The target was a bacterial proteic killer suppression protein. Its site was a largely helical surface with adjoining loops, and the binder was a nanobody of 115 residues.

Target sequence: MELRFKNSKIKKQCEDPKRAQRDFGLRMGTVLTQRVAELWAATCLLDIKFISAARLHRLKGDRKYQYAVDLVNPYRLVFEPLLQDGVEIWDLDRIDIIRIEQVVNYHGK

Starting nanobody: QLQLVESGGGLVQAGGSMRLSCAASRNIANLPMGWHRQAPGKQRELVAKIYNKLTGYADSVKGRFTISRDNTKNTVYLQMNSLKVEDTAVYYCAALLLGLTDFYWGQGTQVTVSS

Structure prediction before any mutation:
């Protein structure tokens, strides 16, 4: 998919495995690099649903326009699909552009 | 250090088929891999990409080209069918060793499609 990034910090963390490992440690940095490679290689977001370790899921509440994939528990990589005309957020096979937002900790950030 | 060697290029008539191979000097099973091409006077463009079972293609080659790999041979393939004159280019194998911006490149193999 086409990958965009919210800011230069998350962009460097996603694109540079040494930066990912420096900022998140070896295990989480390695998993982040793997998830980004999967998102990059996928044709559409539906392809990610078939990666069981990624546990693709839609967020709720104020983030209902965002998705997440698992990193190392309890951490997630949050991203927002960029929806073209006529594409709904649940049309996973039609989502091919995403903006990576941040790494979050669901237990307290 | 990773070495990538492309093979299988040559002259082919329009409508024909060709298979490119990219042999790697070490294990590439966990690397994002791709094929790029550069036509005369044009910039190098991504043609196909693979990571694990995930694949992606440029719109200009969808349905005609197939990327695959054999991890037991450390080799990536590009099957090219229904070739067009516009597919004429030098084809490069690439690996992403250091994120999405750091590619390791092969030397390239010429593909020439004649009408």
């Amino acid at each position: 998919m086409e990958l965009r990034f919210k800011n230069s910090k998350i962009k460097k963390q996603c694109e540079d495995p040494k930066r990912a490992q420096r900022d998140f440690g070896l295990r989480m940095g390695t998993v982040l690099t793997q998830r980004v490679a999967e998102l990059w290689a996928a044709t559409c977001l539906l392809d990610i649903k078939f990666i069981s370790a990624a546990r693709l899921h839609r967020l709720k509440g104020d983030r209902k326009y965002q998705y997440a994939v698992d990193l190392v528990n309890p951490y997630r990589l949050v991203f927002e699909p960029l929806l073209q005309d006529g594409v709904e957020i649940w049309d996973l096979d039609r989502i091919d552009i995403i903006r990576i937002e941040q790494v979050v900790n669901y237990h307290g950030k | 250090q990773l070495q990538l060697v492309e093979s299988g290029g040559g002259l082919v008539q329009a409508g024909g088929s060709m298979r490119l191979s990219c042999a790697a000097s070490r294990n590439i099973a966990n690397l994002p891999m791709g094929w790029h091409r550069q036509a005369p006077g044009k910039q190098r463009e991504l043609v196909a990409k693979i990571y694990n079972k995930l694949t992606g293609y440029a719109d200009s080659v969808k349905g005609r080209f197939t990327i695959s790999r054999d991890n037991t041979k450390n080799t990536v393939y590009l099957q090219m069918n229904s070739l067009k004159v516009e597919d004429t280019a030098v084809y490069y194998c690439a690996a992403l060793l250091l994120g999405l911006t750091d590619f390791y490149w092969g030397q390239g193999t010429q593909v020439t499609v004649s009408s």

Residues are numbered sequentially along each chain, not by an antibody scheme. All structures and outcomes here were computed, and remain plausible predictions untested by measurement.

At the outset, all three binding loops met the target's Trp40: CDR1 through Pro32, CDR2 through Lys49, and CDR3 through Leu96 and Leu100. CDR2 also lay along the target helix from Gln34 to Ala41 and reached Thr43 beyond it, while CDR3 extended to the target's Glu15. This design served as the current lead until a mutant surpassed it.

The first mutant carried L54Q. Leu54 of CDR2 had rested among the target's Glu38, Ala41, Ala42, Asp47 and Ile51. The predicted outcome for engagement of the target was a large loss. The mutant could not be placed reliably on the target. Glutamine is close to leucine in size, but its polar amide probably suited the alanine and isoleucine surfaces poorly.

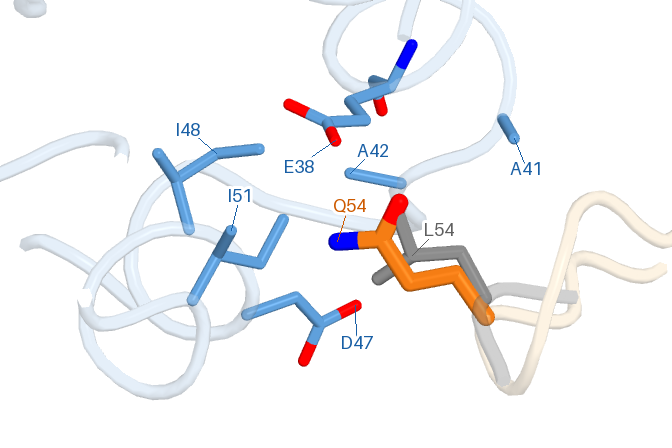
L54Q, with the old side chain in gray, the new one in orange, and target residues Glu38, Ala41, Ala42, Asp47, Ile48 and Ile51 in blue. The close-ups each come from a single predicted structure, whose polar contacts are dashed; some don't hold up in repeat predictions, and the text doesn't count them.

Y51Q replaced the CDR2 tyrosine that lay against the target's Gln34, Ala37 and Glu38. Carrying Y51Q, the nanobody was predicted to bind far worse than the current lead. No dependable binding geometry emerged. A broad ring can cover neighboring turns of a helix, and glutamine presumably could not supply that surface.

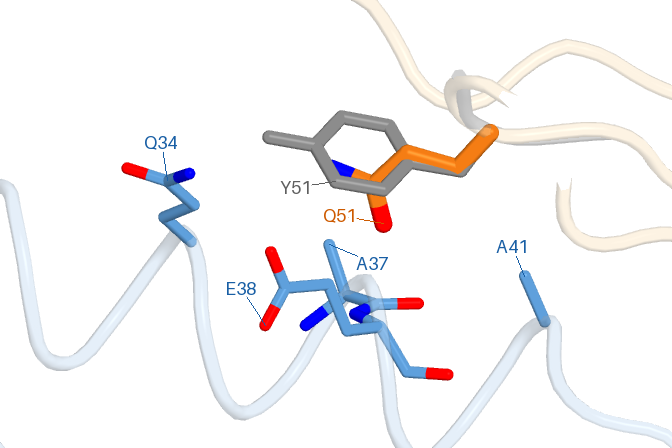
Y51Q, overlaid on the earlier pose, with target residues Gln34, Ala37, Glu38 and Ala41.

I50F enlarged a CDR2 residue that only grazed the target's Ala41. Following this edit, modelled binding was essentially unaltered, and isoleucine was kept. Phenylalanine made the same marginal contact, suggesting that its added bulk lay outside the interface.

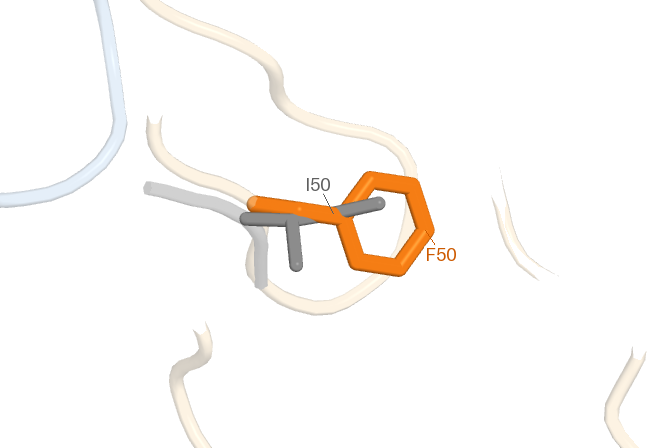
I50F, with no target residue near enough to be drawn.

L96I moved the branch point of a CDR3 side chain that leaned on the target's Trp40. It yielded a binder predicted to be about equivalent to the current lead, and was not retained. Ile96 still met the tryptophan, although the binder's Leu100 lost its packing against the target's Glu15. Either aliphatic shape seemed acceptable beside the indole ring.

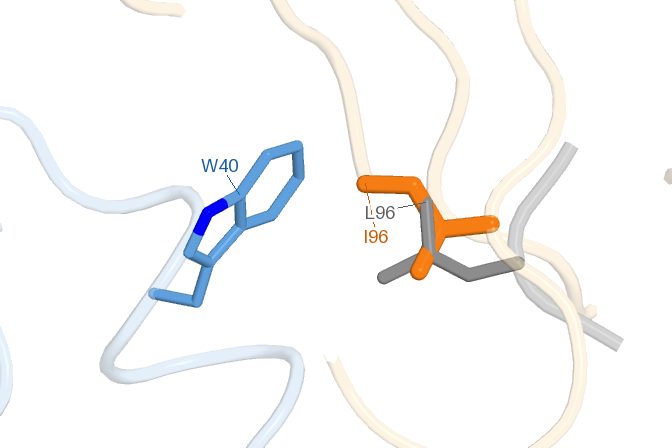
L96I beside the target's Trp40.

M33F altered a CDR1 methionine at the fringe of the target's Trp40. The computed outcome was no appreciable change, so methionine stayed. Phe33 remained just as peripheral, apparently in no position to stack with the tryptophan.

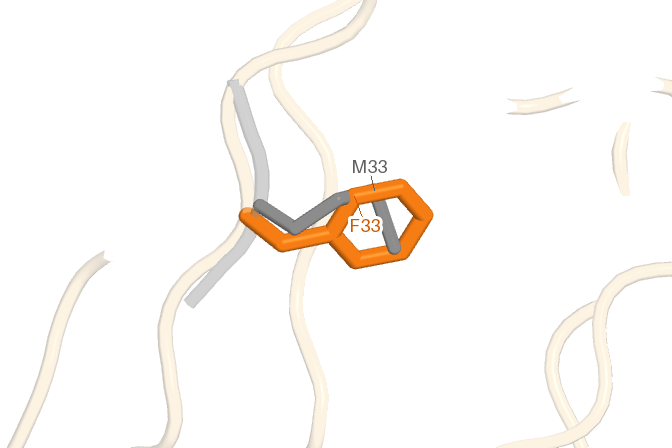
M33F, with no target residue within drawing range.

Y51K put a positive charge where the binder's tyrosine had covered the target's Gln34, Ala37 and Glu38. With lysine there, the nanobody was expected to bind far worse than the current lead. Its placement became uncertain. Lysine might in principle have paired with the glutamate, but any such attraction seemed a poor substitute for the ring.

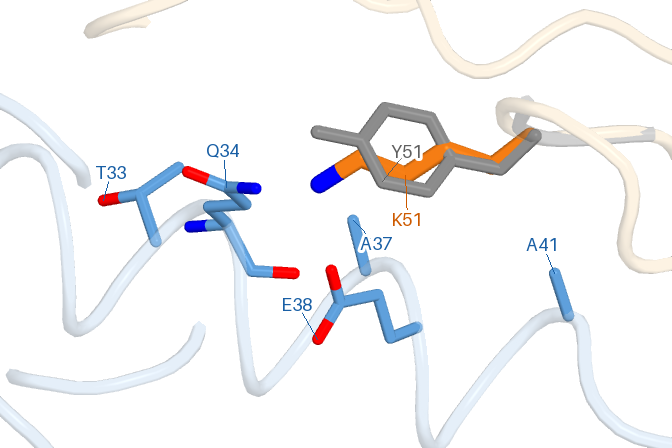
Y51K, overlaid on the earlier pose, with target residues Thr33, Gln34, Ala37, Glu38 and Ala41.

P32V exchanged the CDR1 proline that sat against the target's Trp40. Following the edit, predicted binding was reduced, and no well-defined complex was obtained. Valine is also small and nonpolar, so proline's contribution probably involved its ring shape or its restraint of the backbone.

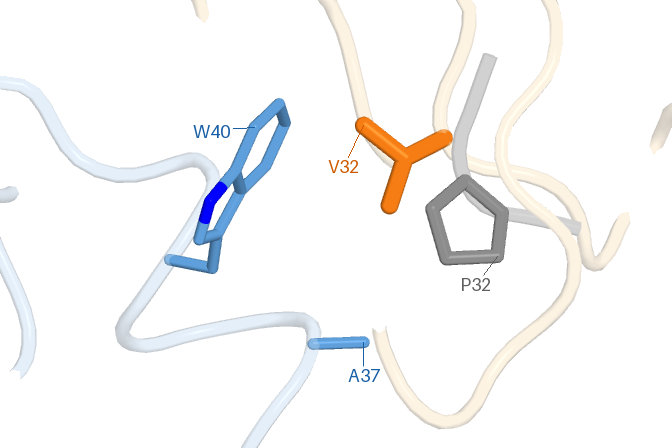
P32V with the target's Ala37 and Trp40.

P32W placed a large aromatic side chain at the same contact with the target's Trp40. This yielded a binder predicted to be much looser. It had no trustworthy pose, and a second indole may simply have been too large for the space that proline occupied.

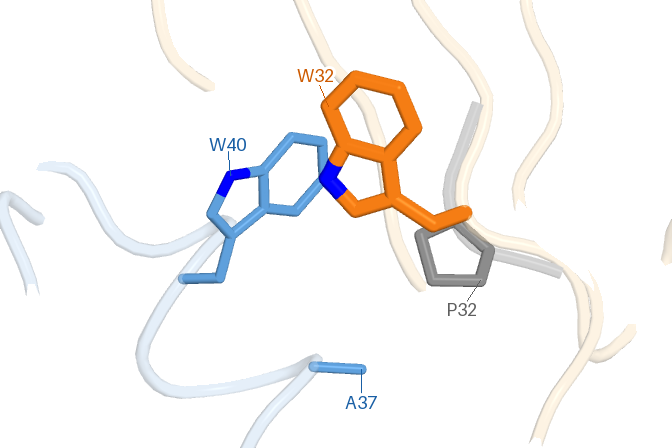
P32W, overlaid on the earlier pose, with the target's Ala37 and Trp40.

L96D introduced an acid in place of the CDR3 leucine touching the target's Trp40. The predicted outcome for engagement was a large loss, with no reliable contacts to inspect. Since isoleucine had been tolerated, the likely cause was the exchange of hydrocarbon for a carboxylate, which is costly to withdraw from water.

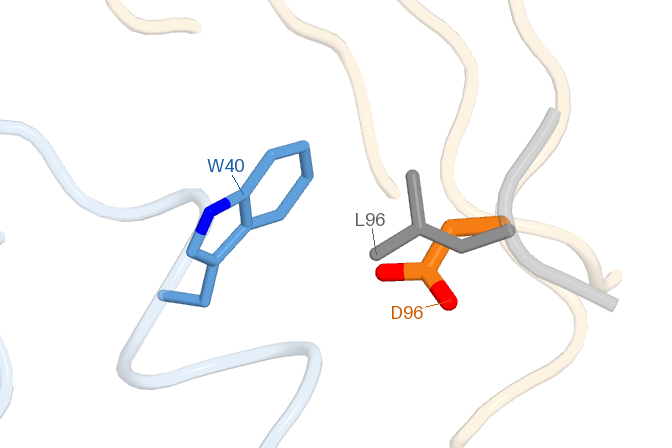
L96D, overlaid on the earlier pose, beside the target's Trp40.

P32S+K49T+Y51P changed CDR1 and CDR2 together. The binder's Pro32 had touched the target's Trp40, and its Tyr51 the target's Gln34, Ala37 and Glu38. Its Lys49 had lain against the target's Trp40 and Ala41, hydrogen bonding to the tryptophan's backbone. Carrying all three edits, the nanobody was predicted to bind far worse than the current lead. It could not be positioned with confidence. Several contacts were probably disrupted at once, and no single edit could be blamed.

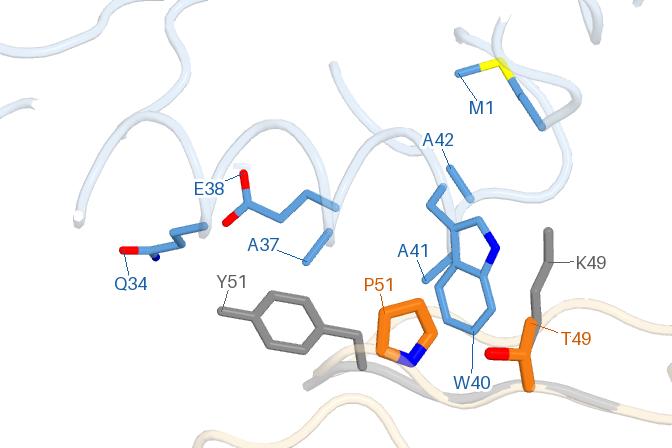
Y51P and K49T, overlaid on the earlier pose, with target residues including Gln34, Ala37, Glu38, Trp40 and Ala41.

Y51M substituted a flexible, nonpolar chain for the binder's ring over the target's Gln34, Ala37 and Glu38. Following Y51M, computed binding was greatly reduced, and the arrangement of the complex was unresolved. With glutamine, lysine and methionine faring alike, the position appeared to need something particular to tyrosine, most plausibly its flat, rigid face.

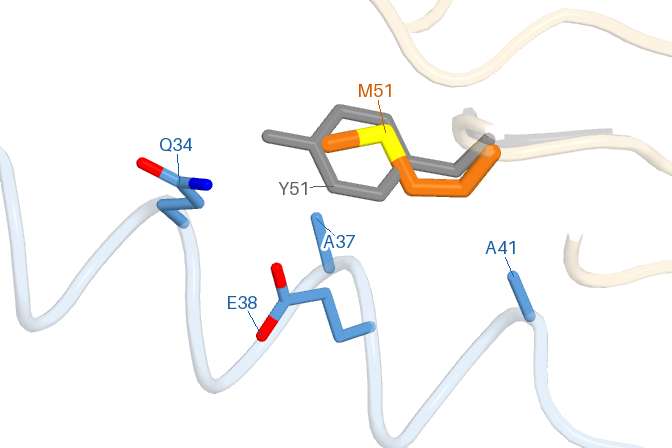
Y51M with the target's Gln34, Ala37, Glu38 and Ala41.

G99L added a side chain to a CDR3 glycine that only brushed the target's Glu15 and Pro17. It yielded a binder predicted to be tighter, which became the current lead. Leu99 nestled against the target's Glu15, Val36 and Ala37 and formed a backbone-to-backbone hydrogen bond with that glutamate. Leucine probably covered available nonpolar surface while making the loop less flexible.

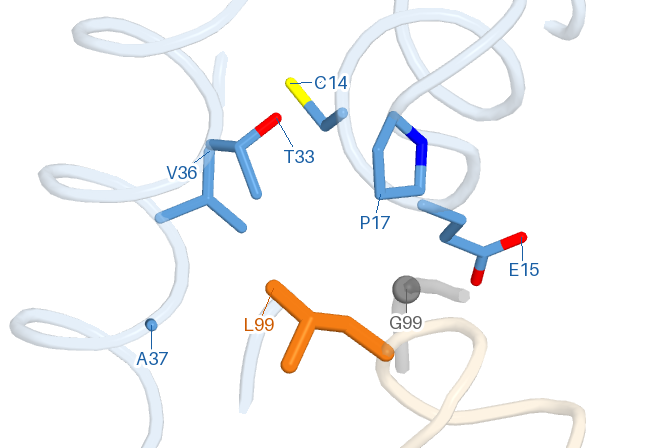
G99L with target residues including Glu15, Pro17, Val36 and Ala37.

L54D, made in this new background, brought a charge to the CDR2 position surrounded by the target's Glu38, Ala41, Ala42, Asp47 and Ile51. The modelled outcome was a large loss of engagement. No credible pose remained. Like glutamine, aspartate gave up nonpolar surface, and it may also have been repelled by the two target acids.

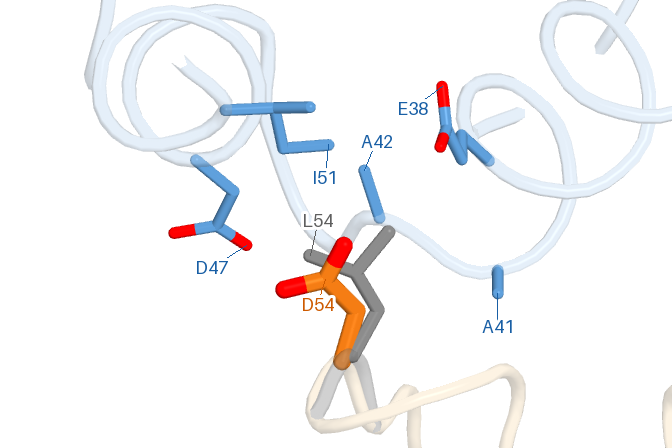
L54D, overlaid on the earlier pose, with the target's Glu38, Ala41, Ala42, Asp47 and Ile51.

L54V+L96D+L97V replaced three binder leucines. Leu54 occupied the patch just described. In CDR3 of the current lead, Leu96 had no persistent contact and Leu97 skimmed the target's Pro17. Carrying these edits, the nanobody was expected to bind far worse, and its orientation was uncertain. L96D had been damaging alone in the starting design and might have sufficed here, so neither valine could be judged separately.

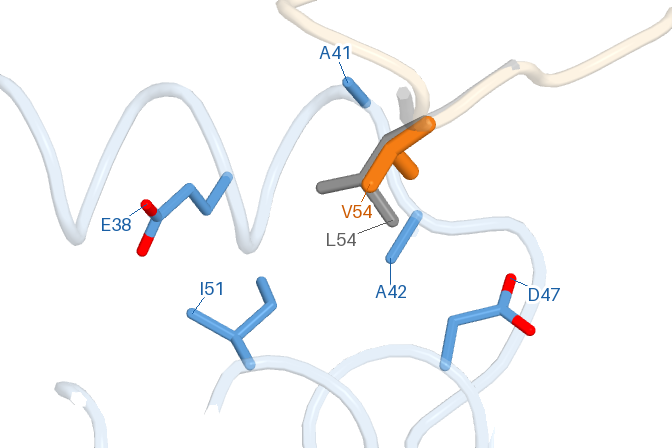
L54V, overlaid on the earlier pose, with the target's Glu38, Ala41, Ala42, Asp47 and Ile51.

G56S changed a CDR2 glycine in faint contact with the target's Ala41 and Thr43. Following G56S, predicted binding was greatly enhanced, and the edit joined G99L in the current lead. Ser56 lay against the target's Thr43 and hydrogen bonded to the backbone of the target's Ala41 through both its own backbone and its side chain. Serine was apparently small enough to approach the end of the helix, where backbone groups often lack partners.

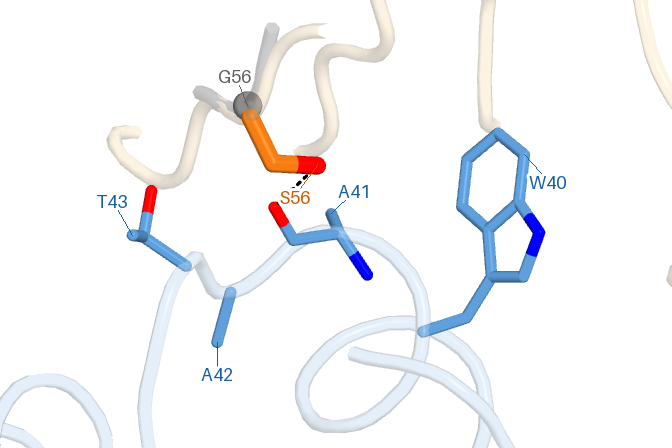
G56S with the target's Trp40, Ala41, Ala42 and Thr43.

A29T+L96M+L98G combined one CDR1 edit with two in CDR3. The binder's Ala29 had no lasting contact, Leu96 was again against the target's Trp40, and Leu98 rested on the target's Pro17. The combination yielded a binder predicted to be tighter, and all three edits entered the current lead. Thr29 stayed off the interface, Met96 kept the tryptophan contact, and Gly98 only grazed the target's Glu15 and Pro17. These contacts did not explain the gain, and no edit could be credited individually.

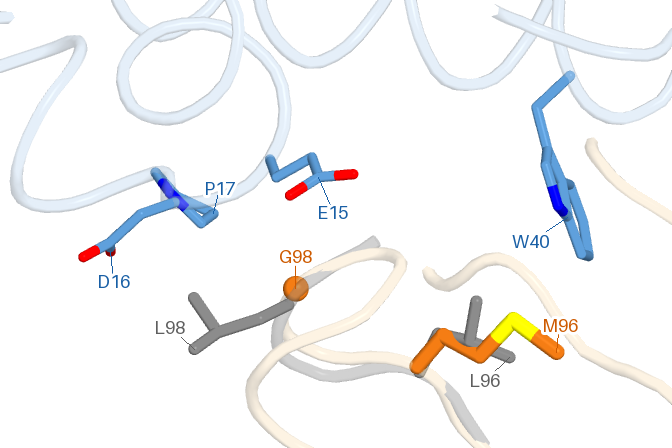
L98G and L96M with the target's Glu15, Asp16, Pro17 and Trp40.

K53R exchanged one basic residue for another at a CDR2 position with no consistent target contact. The predicted outcome for engagement was no real change, and lysine was kept. Arg53 likewise found no steady partner, which probably accounted for the indifference.

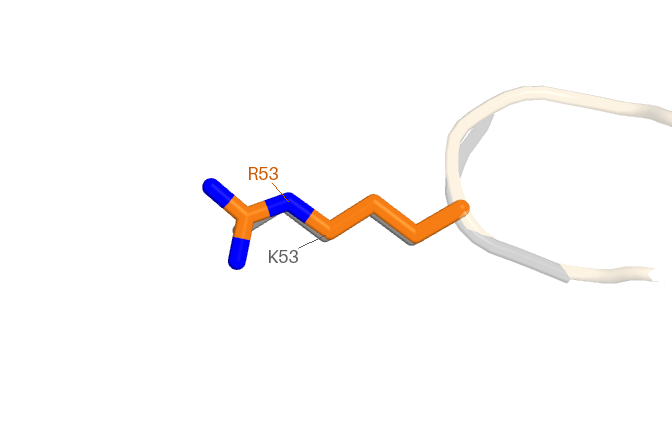
K53R, with no target residue close enough to appear.

P32I put a larger branched side chain in place of the CDR1 proline against the target's Trp40. Carrying P32I, the nanobody was predicted to bind worse than the current lead. Yet Ile32 touched both Ala37 and Trp40 of the target, and the binder's Leu46, Leu99 and Thr101 gained contacts with the target's Trp40, Glu15 and Asp16, respectively. The added contacts did not account for the loss. As with valine, the missing shape or rigidity of proline may have mattered more.

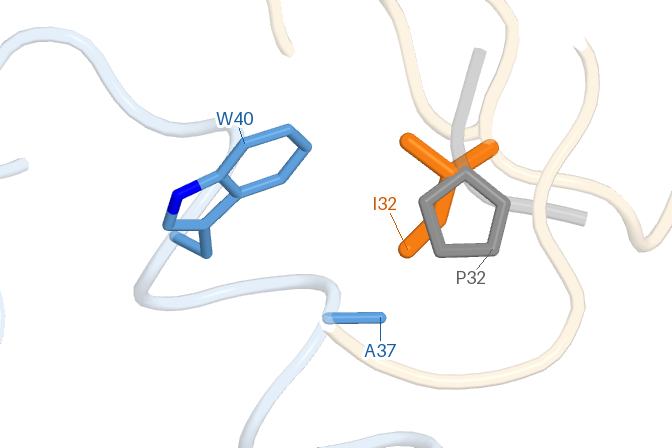
P32I with the target's Ala37 and Trp40.

G98S gave a small polar side chain to the CDR3 glycine lying lightly by the target's Glu15 and Pro17. Following the edit, modelled binding was about the same, and glycine remained. Ser98 made only glancing contact with the target's Glu15, Asp16 and Pro17, and its hydroxyl seemed to find no hydrogen-bonding partner there.

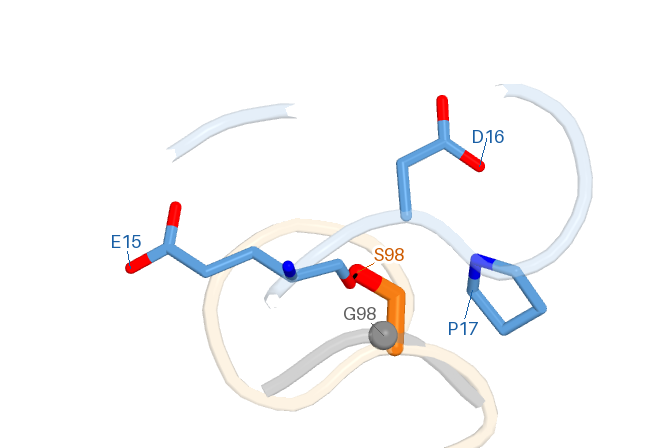
G98S with the target's Glu15, Asp16 and Pro17.

The best design overall therefore carried A29T+G56S+L96M+L98G+G99L. It was predicted to bind far better than the starting nanobody, and its interface was modelled with confidence.

Final nanobody: QLQLVESGGGLVQAGGSMRLSCAASRNITNLPMGWHRQAPGKQRELVAKIYNKLTSYADSVKGRFTISRDNTKNTVYLQMNSLKVEDTAVYYCAAMLGLLTDFYWGQGTQVTVSS

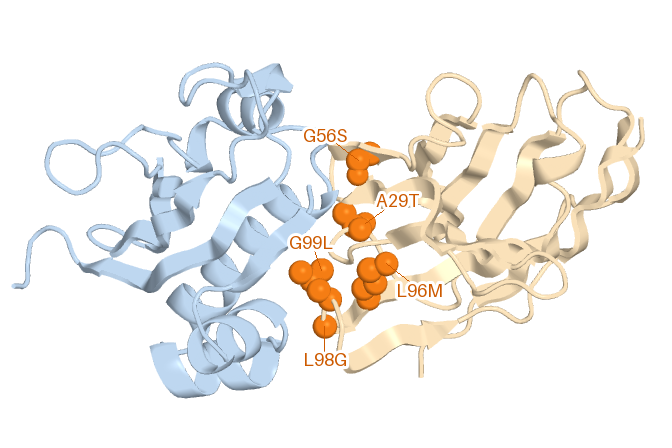
The whole final complex, with the target in pale blue, the binder in pale orange, and side chains that differ from the start as orange spheres.

The predictions favored a binder that surrounded the target's Trp40 with nonpolar surface. Proline was preferred at binder position 32, and an uncharged, hydrophobic chain at 96, where leucine and isoleucine were comparable and methionine belonged to an improved combination. Leucine was favored over glycine at 99. In the final complex it touched the target's Trp40 and bonded to the backbone of the target's Glu15, while the binder's Leu100 lay against that glutamate. The binder's Lys49 also held the tryptophan, though it was never edited alone.

Along the target helix, the predictions favored a CDR2 with tyrosine at 51 to cover Gln34, Ala37 and Glu38, and leucine at 54 to meet the target's Ala41, Ala42 and Ile51. Serine at binder position 56, bonded to the backbone of the target's Ala41, gave the largest predicted gain, next to the hydrogen bond between the binder's Thr55 and the target's Thr43. Single swaps at binder positions 33, 50, 53 and 98 made little difference. The changes to avoid, by these predictions, were removing the aromatic ring at 51, placing a polar residue at 54 or an acid at 96, and trading Pro32 for a branched or bulky side chain.